Fitting a minibinder to a partly hydrophobic helix on a DUF7674 protein

This site posed a mixed chemical problem: a binder had to cover exposed hydrophobic side chains while accommodating the hydroxyls, backbone groups and positive charges around them. The target was a DUF7674 domain-containing protein from Filimonas. All structures and binding effects here were computed, and none was measured.

Target sequence: MNQYEVPALIAERIPELRDEIIEQPQPCNVNNAVHILANYTQKMCNAHDLLSIQKCMKLADRIYTRGNAAVQNAVVNVFVYSFSAFRLTCNKVEWRLLQAKMPINLYSAYVQQVLKSGI

Starting binder, 94 residues: LRKKIKKIQKKILELLWKLAQLLIKAGNEKDAEFILEAILNAIEDGDWKGFLDFIEKFGFGNNKKPPKEIKEIKDEVAEELKEYKKLEKEEEKA

Computed backbone of the complex, before any changes:
Amino acid sequence: MNQYEVPALIAERIPELRDEIIEQPQPCNVNNAVHILANYTQKMCNAHDLLSIQKCMKLADRIYTRGNAAVQNAVVNVFVYSFSAFRLTCNKVEWRLLQAKMPINLYSAYVQQVLKSGI
Amino acid sequence: LRKKIKKIQKKILELLWKLAQLLIKAGNEKDAEFILEAILNAIEDGDWKGFLDFIEKFGFGNNKKPPKEIKEIKDEVAEELKEYKKLEKEEEKA
Repeated sequence: MNQYEVPALIAERIPELRDEIIEQPQPCNVNNAVHILANYTQKMCNAHDLLSIQKCMKLADRIYTRGNAAVQNAVVNVFVYSFSAFRLTCNKVEWRLLQAKMPINLYSAYVQQVLKSGI
Repeated sequence: LRKKIKKIQKKILELLWKLAQLLIKAGNEKDAEFILEAILNAIEDGDWKGFLDFIEKFGFGNNKKPPKEIKEIKDEVAEELKEYKKLEKEEEKA
């Protein structure tokens, strides 16, 4: 899966985002498409909608595991980078539930980012 | 001396992150998840002593002999832990 296929996949899997993706300058930048997904996920965190958050995490994981290097960089630098904000808007119980079902590759990327910035 | 301790702490956490990658590749996602959680708790909570207790007692929970790469990283972590404990004892006396 290359960077040009990601916007269509997001719009297919989360129909609520279709209009926002179509409104992007064409061809839609993969970083912008992933940012749209990250913003949607943040809205679901604000609403405490755990099932929608998990759906977004699974979609991001699918994009990451099937993506080329450019796509994987977009998921890590935009979506996974947003995890700190997601955590701040979830309570402790909600975050533990999300961590228990978090896709391992996204969790691994998040831990690496914390390692690079923390200490 | 404190700078050396922080460098060793970061190196141990980086080695454990690499171990988690190898465990994921080997299909042992459960052990990888435990290691990743322990890394986060060490950084965010600052409870390095609790982290060390977890790592020393965890045994990396595999009943099968680990692949060579996993064993090498476990040995490297063990070496760094010994050096960390030496430096920590010296710091307590200062």

The binder met the target with its first two helices. Below, binder residues are spelled out, while three-letter names such as Tyr107 belong to the target. Each step began from the parent, meaning the best design so far, and only improvements were carried forward.

Step 1 changed glutamate 29 to arginine, leucine 36 to glutamine, glutamate 37 to aspartate and isoleucine 43 to valine, all on helix 2. Leucine 36 had rested against Ile104, Tyr107, Ser108 and Val111. Versus the parent, the variant was predicted to bind far worse. No reliable pose emerged, perhaps partly because a polar amide suited that greasy spot poorly.

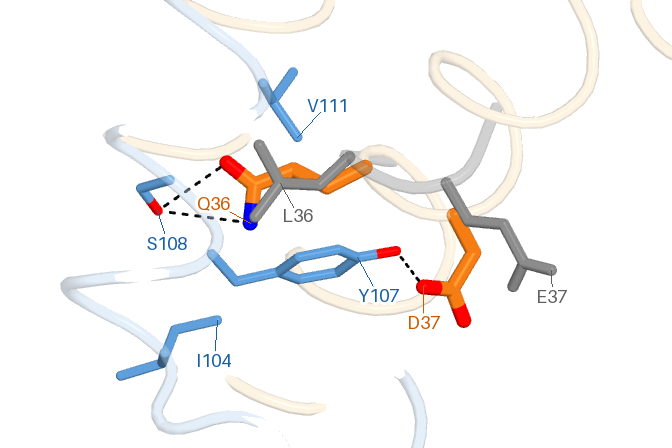
Leucine 36 to glutamine and glutamate 37 to aspartate near Ile104 and Tyr107, with old side chains gray, new ones orange and target residues blue. Throughout, dashed lines are the polar contacts of just the one model drawn; the description keeps to bonds found in a majority of the models.

Step 2 changed glutamate 33 to aspartate, leucine 36 to isoleucine, glutamate 37 to aspartate and glutamate 44 to lysine. Glutamate 33 had touched Tyr107, and glutamate 44 had formed a salt bridge with Arg87. The changes greatly weakened predicted binding and left the placement uncertain. Repulsion between the lysine and Arg87 may have contributed.

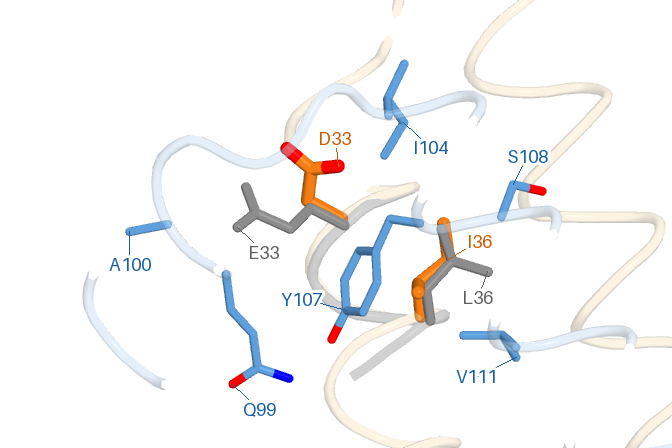
Leucine 36 to isoleucine and glutamate 33 to aspartate, overlaid on the parent's pose near Ile104 and Tyr107.

Step 3 changed isoleucine 12 to valine, tryptophan 17 to isoleucine, glutamine 21 to asparagine and glutamate 80 to tyrosine. On helix 1, the tryptophan and glutamine had both hydrogen-bonded to Ser108, while the other two lacked steady contacts. The modelled binder held the target less firmly. Asparagine kept its bond and isoleucine kept tryptophan's packing against Val111, Gln112 and Leu115, but the ring's hydrogen bonding was gone, a possible cost.

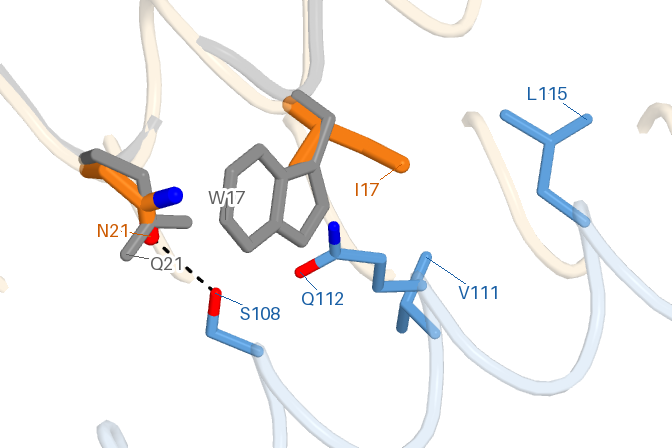
Tryptophan 17 to isoleucine and glutamine 21 to asparagine near Ser108 and Gln112.

Step 4 changed lysine 10 to glutamate, leucine 13 to isoleucine, and glutamates 33 and 37 to lysine. The first two had touched Ile119 and Leu115, respectively. This binder was predicted to perform like the parent. Lysine 33 hydrogen-bonded to the backbone of Gln99, Ala100 and Met102, but the Ile119 contact and tryptophan 17's bonds disappeared, so gains and losses may have cancelled.

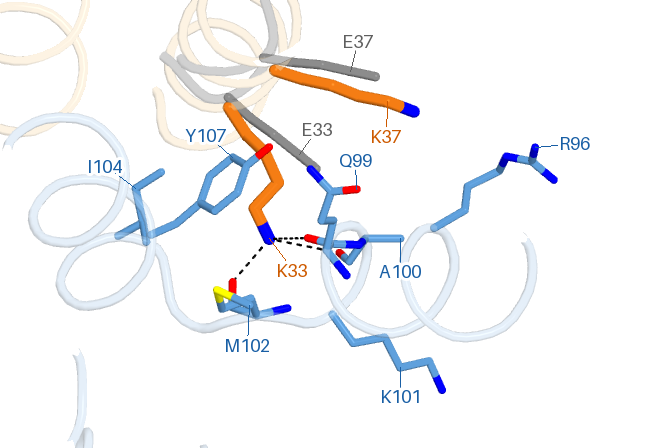
Glutamates 33 and 37 to lysine near Gln99, Ala100 and Tyr107.

Step 5 changed leucine 13 to lysine, glutamate 29 to aspartate, leucine 40 to phenylalanine and isoleucine 43 to tyrosine. Leucine 40 had nestled among Tyr107, Tyr110, Val111 and Val114, with isoleucine 43 against Val114 and Leu115. Predicted binding was far worse than the parent's, with no dependable pose. The two rings may have crowded this patch.

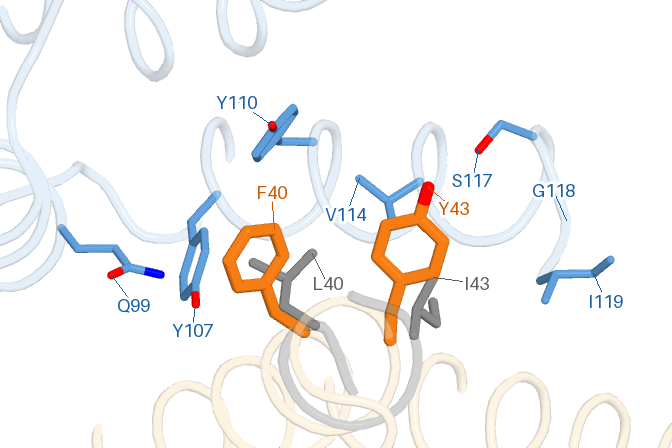
Leucine 40 to phenylalanine and isoleucine 43 to tyrosine near Tyr110 and Val114.

Step 6 changed glutamate 14 to asparagine, glutamate 33 to aspartate, glutamate 37 to isoleucine and glutamate 44 to asparagine. These glutamates had bordered Leu115, Tyr107 and Arg87. The set sharply weakened computed binding. No trustworthy complex formed, though giving up the Arg87 salt bridge was a plausible factor.

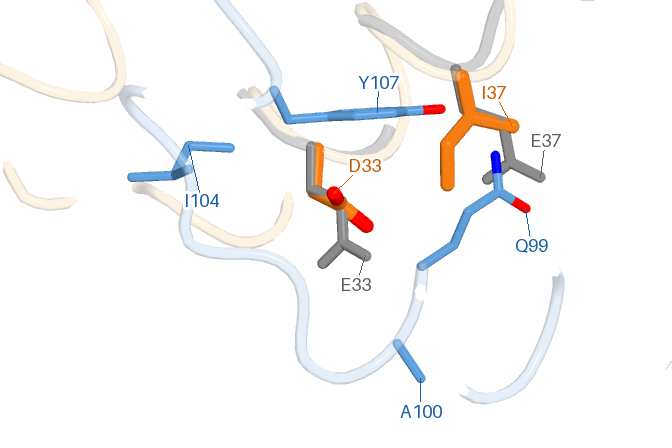
Glutamate 33 to aspartate and glutamate 37 to isoleucine near Gln99 and Tyr107.

Step 7 changed glutamine 21 to leucine, glutamate 29 to tryptophan, glutamate 33 to leucine and leucine 40 to arginine. The old residues' partners had included Ser108, Ile104 and Tyr107. The binder was predicted to hold the target far less firmly. Without a credible pose, the cause could not be traced.

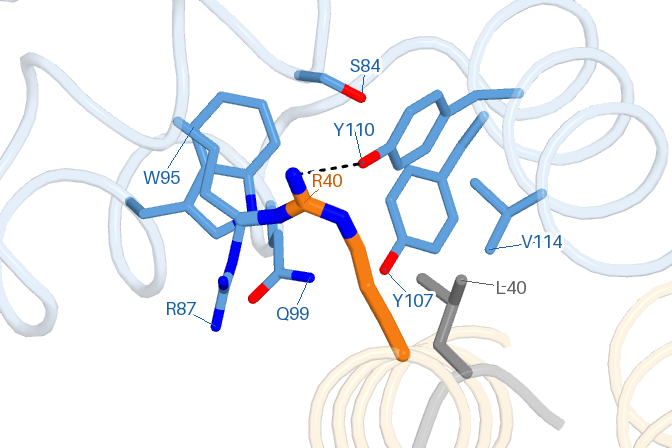
Leucine 40 to arginine near Arg87, Tyr107 and Tyr110.

Step 8 changed glutamate 37 to aspartate, isoleucine 39 to methionine, leucine 40 to arginine and isoleucine 43 to methionine. Isoleucine 39 had leaned on Val111 and Leu115. In the predictions, this binder roughly matched the parent. Aspartate and arginine both hydrogen-bonded to Tyr107, while the flexible methionines covered Val111, Val114 and Leu115. Arginine 40 was therefore tolerable in some company, perhaps because its long stem could still pack.

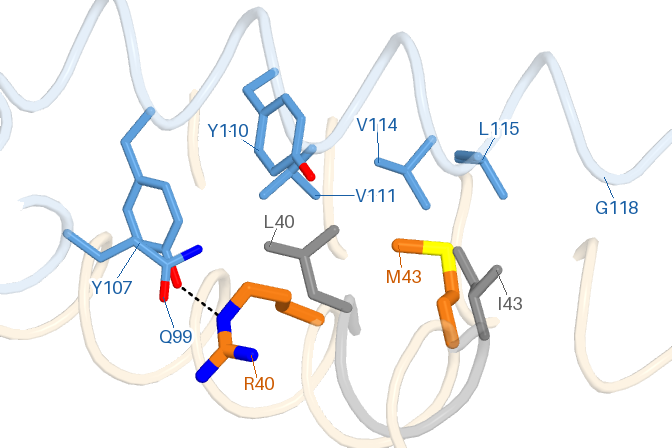
Leucine 40 to arginine and isoleucine 43 to methionine near Tyr107 and Val114.

Step 9 changed only tryptophan 17 to isoleucine, removing the ring that had spanned Ser108, Val111, Gln112 and Leu115. Versus the parent, it was predicted to bind far worse and could not be placed reliably. The tryptophan evidently mattered here, although the contacts did not explain why step 3 had suffered less.

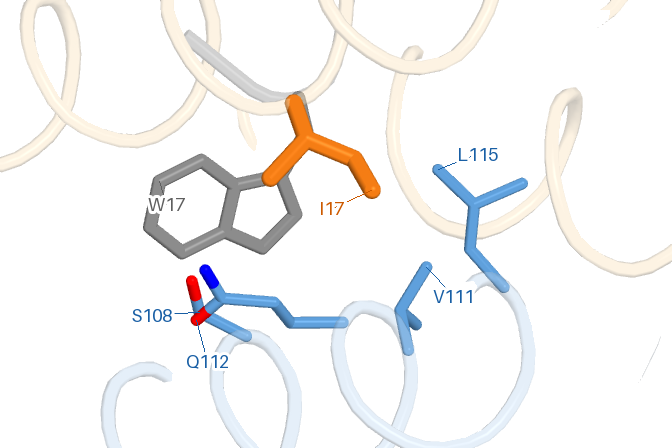
Tryptophan 17 to isoleucine near Ser108, Val111 and Leu115.

Step 10 changed leucine 13 to asparagine, tryptophan 17 to isoleucine, glutamine 21 to asparagine and phenylalanine 51 to valine. The first three had lined the stretch from Ser108 to Leu115, and the phenylalanine had no steady target contact. Together they left predicted binding about unchanged. The new helix 1 residues still covered that stretch, but nothing in the contacts explained the contrast with step 9.

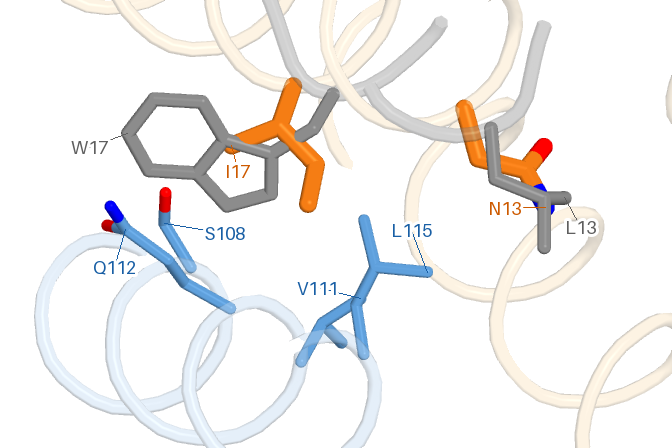
Tryptophan 17 to isoleucine and leucine 13 to asparagine near Gln112 and Leu115.

Step 11 changed tryptophan 17 to isoleucine, glutamine 21 to serine, leucine 40 to valine and isoleucine 43 to valine. The originals had covered the target helix from Tyr107 to Leu115. The modelled binder held on far less firmly and found no convincing pose. Shrinking all four side chains probably removed too much packing.

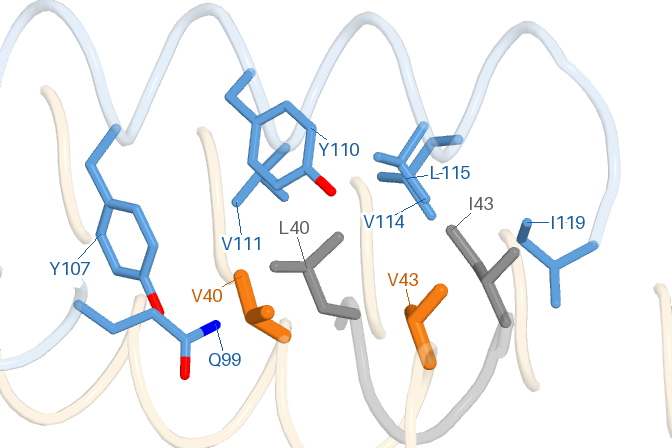
Leucine 40 and isoleucine 43 to valine near Val111 and Val114.

Step 12 changed lysine 85 to glutamine on helix 4, where the lysine had no lasting target contact. The binder was predicted to perform like the parent, presumably because glutamine also stayed out of the interface.

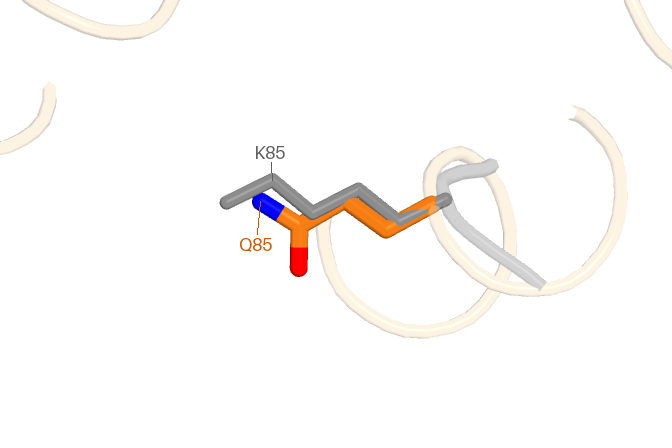
Lysine 85 to glutamine, with no target residue close enough to draw.

Step 13 changed leucine 13 to glutamate, glutamine 21 to glutamate, isoleucine 39 to valine and leucine 40 to glycine. Their contacts had included Ser108, Val111 and Leu115. Computed binding was far worse than the parent's, and the pose was unresolved. Glycine offers no side chain and tends to loosen helices, which may have contributed.

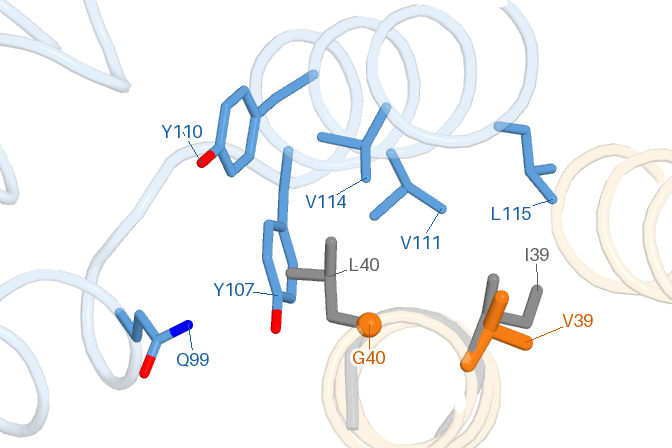
Leucine 40 to glycine and isoleucine 39 to valine, overlaid on the parent's pose near Tyr110 and Val111.

Step 14 changed glutamate 37 to threonine, where the glutamate had only grazed Tyr107. This strengthened predicted binding, and the variant became the parent. Threonine hydrogen-bonded to Tyr107, and alanine 32 settled against Ile104. A short hydroxyl side chain likely met the tyrosine more readily than a long, mobile acid had.

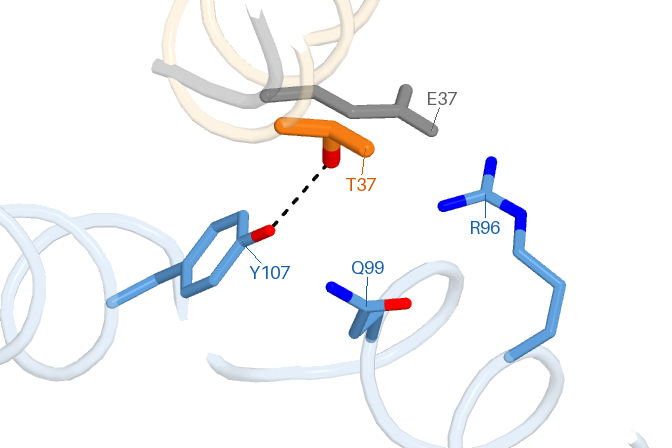
Glutamate 37 to threonine near Arg96, Gln99 and Tyr107.

Step 15 changed glutamate 33 to arginine, phenylalanine 34 to glutamate, phenylalanine 51 to valine and lysine 57 to threonine. Only glutamate 33 had steadily touched the target, at Tyr107. The binder was predicted to hold the target more firmly and became the parent, with all four changes. Arginine hydrogen-bonded to the backbone of Gln99, Ala100 and Met102 and lay against Ala100, Ile104 and Tyr107. Carbonyls exposed at a helix end suit a positive donor, making arginine the likeliest contributor, though it was never tested alone.

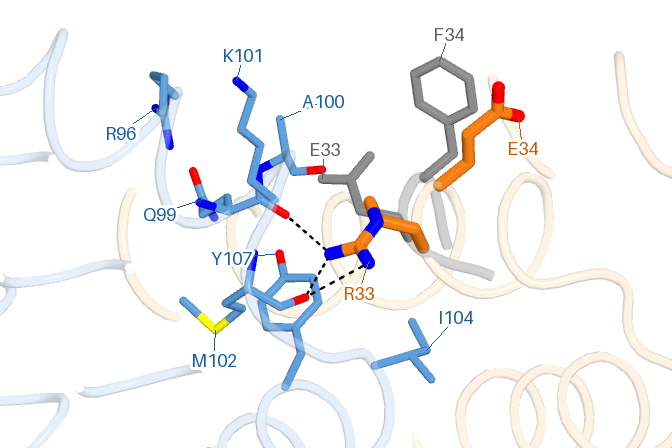
Glutamate 33 to arginine and phenylalanine 34 to glutamate near Gln99, Ala100 and Met102.

Step 16 changed isoleucine 24 to tyrosine, arginine 33 to leucine, leucine 36 to isoleucine and isoleucine 39 to leucine. The first three had surrounded Ile104, and the fourth had touched Val111. In the predictions, this binder fell far below the parent and lacked a reliable pose. Leucine could not replace arginine's hydrogen bonds, and isoleucine's branching may have fitted position 36 poorly.

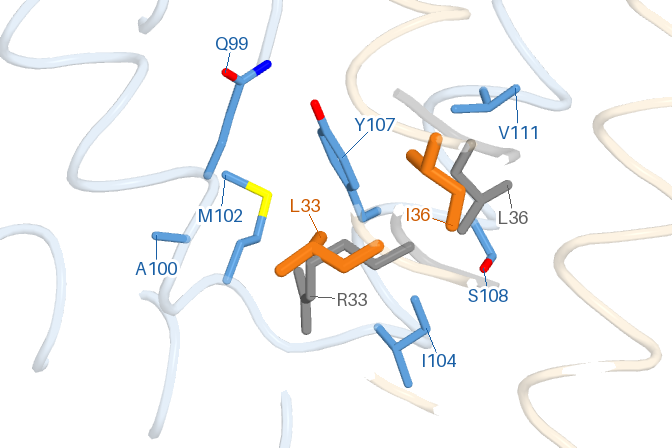
Arginine 33 to leucine and leucine 36 to isoleucine near Ile104 and Tyr107.

Step 17 changed leucine 13 to isoleucine, glutamate 29 to aspartate, arginine 33 to glutamate and glutamate 44 to leucine. Arginine had gripped the target backbone, and glutamate 44 had bonded to Arg87 and Tyr110. The variant was predicted to bind worse than the parent. Glutamate 33 formed a salt bridge with Arg96 and leucine 44 touched Arg87 and Val114, apparently too little to repay the lost bonds.

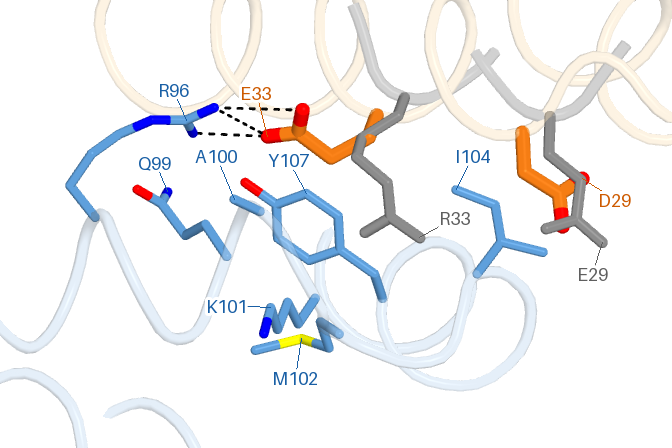
Arginine 33 to glutamate and glutamate 29 to aspartate near Arg96 and Ile104.

Step 18 changed lysine 6 to arginine, glutamine 9 to alanine, tryptophan 17 to isoleucine and aspartate 45 to threonine. Only the tryptophan had made substantial contact, including a bond to the Ser108 backbone. The set left predicted binding essentially unchanged. Isoleucine still met Val111, Gln112 and Leu115, and alanine 32 reached Ile104, but bonds to Ser108 and Tyr110 vanished. The reinforced helix 2 may have cushioned those losses.

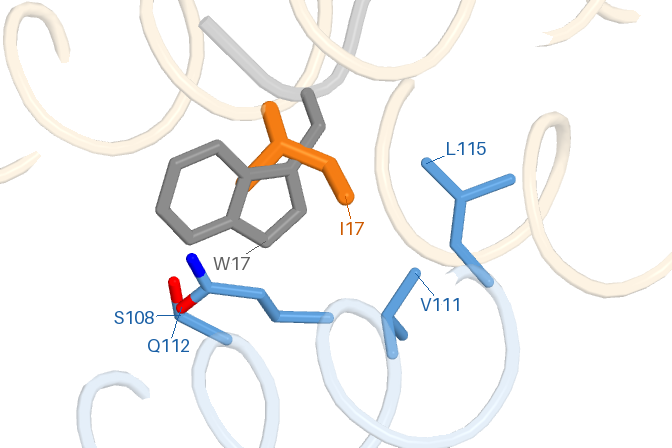
Tryptophan 17 to isoleucine near Val111, Gln112 and Leu115.

Step 19 changed isoleucine 24 to methionine, arginine 33 to phenylalanine, isoleucine 39 to methionine and isoleucine 43 to tryptophan. The isoleucines had covered Ile104, Val111, Val114 and Leu115. The modelled binder held the target far less firmly. Phenylalanine packed in arginine's place without its hydrogen bonds, tryptophan 43 traded Val114 for Gly118 and Ile119, and leucine 36 lost Ile104. Added bulk probably disturbed the central fit.

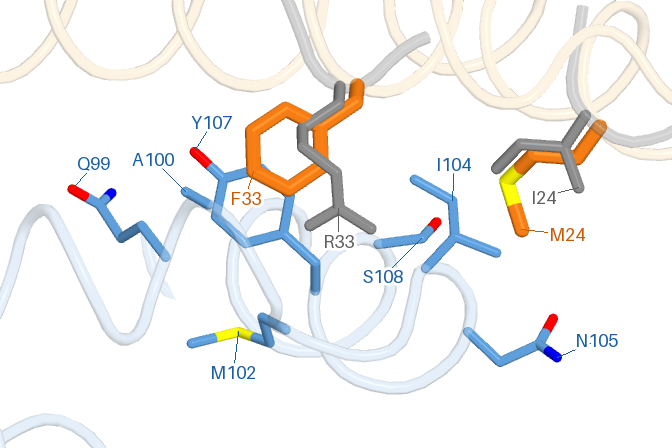
Arginine 33 to phenylalanine and isoleucine 24 to methionine near Ala100, Ile104 and Asn105.

The best design came from step 15 and was predicted to bind far better than the start. It carried glutamate 33 to arginine, phenylalanine 34 to glutamate, glutamate 37 to threonine, phenylalanine 51 to valine and lysine 57 to threonine.

Final binder: LRKKIKKIQKKILELLWKLAQLLIKAGNEKDAREILTAILNAIEDGDWKGVLDFIETFGFGNNKKPPKEIKEIKDEVAEELKEYKKLEKEEEKA

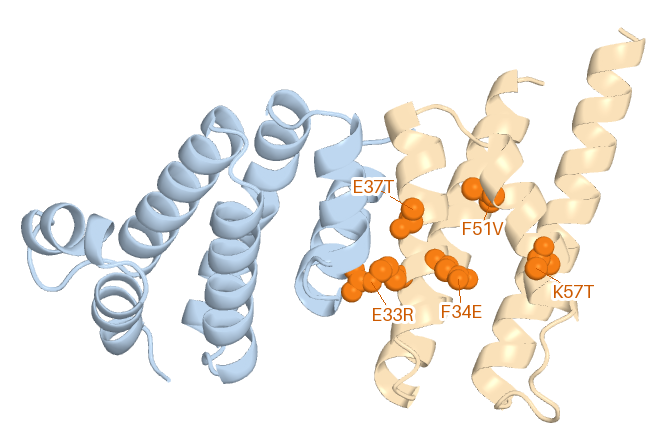
The final complex, with the target pale blue, the binder pale orange and side chains that differ from the start as orange spheres.

Overall, the predictions favored a hydrophobic center edged with well-placed polar groups. Leucines 36 and 40 and isoleucines 39 and 43 covered the target helix from Ile104 to Leu115. Tryptophan was the safer choice at binder position 17, since isoleucine was tolerated only in some combinations. At the edge, the predictions favored threonine 37 for Tyr107, the only gain traced to a single change, along with arginine 33 for the backbone around Ala100 and glutamate 44 for Arg87.

The warnings came from grouped changes and were therefore less certain. Predicted binding fell whenever leucine 36 or glutamate 44 was replaced, whenever binder position 33 became aspartate or hydrophobic, and whenever position 40 or 43 became smaller or aromatic.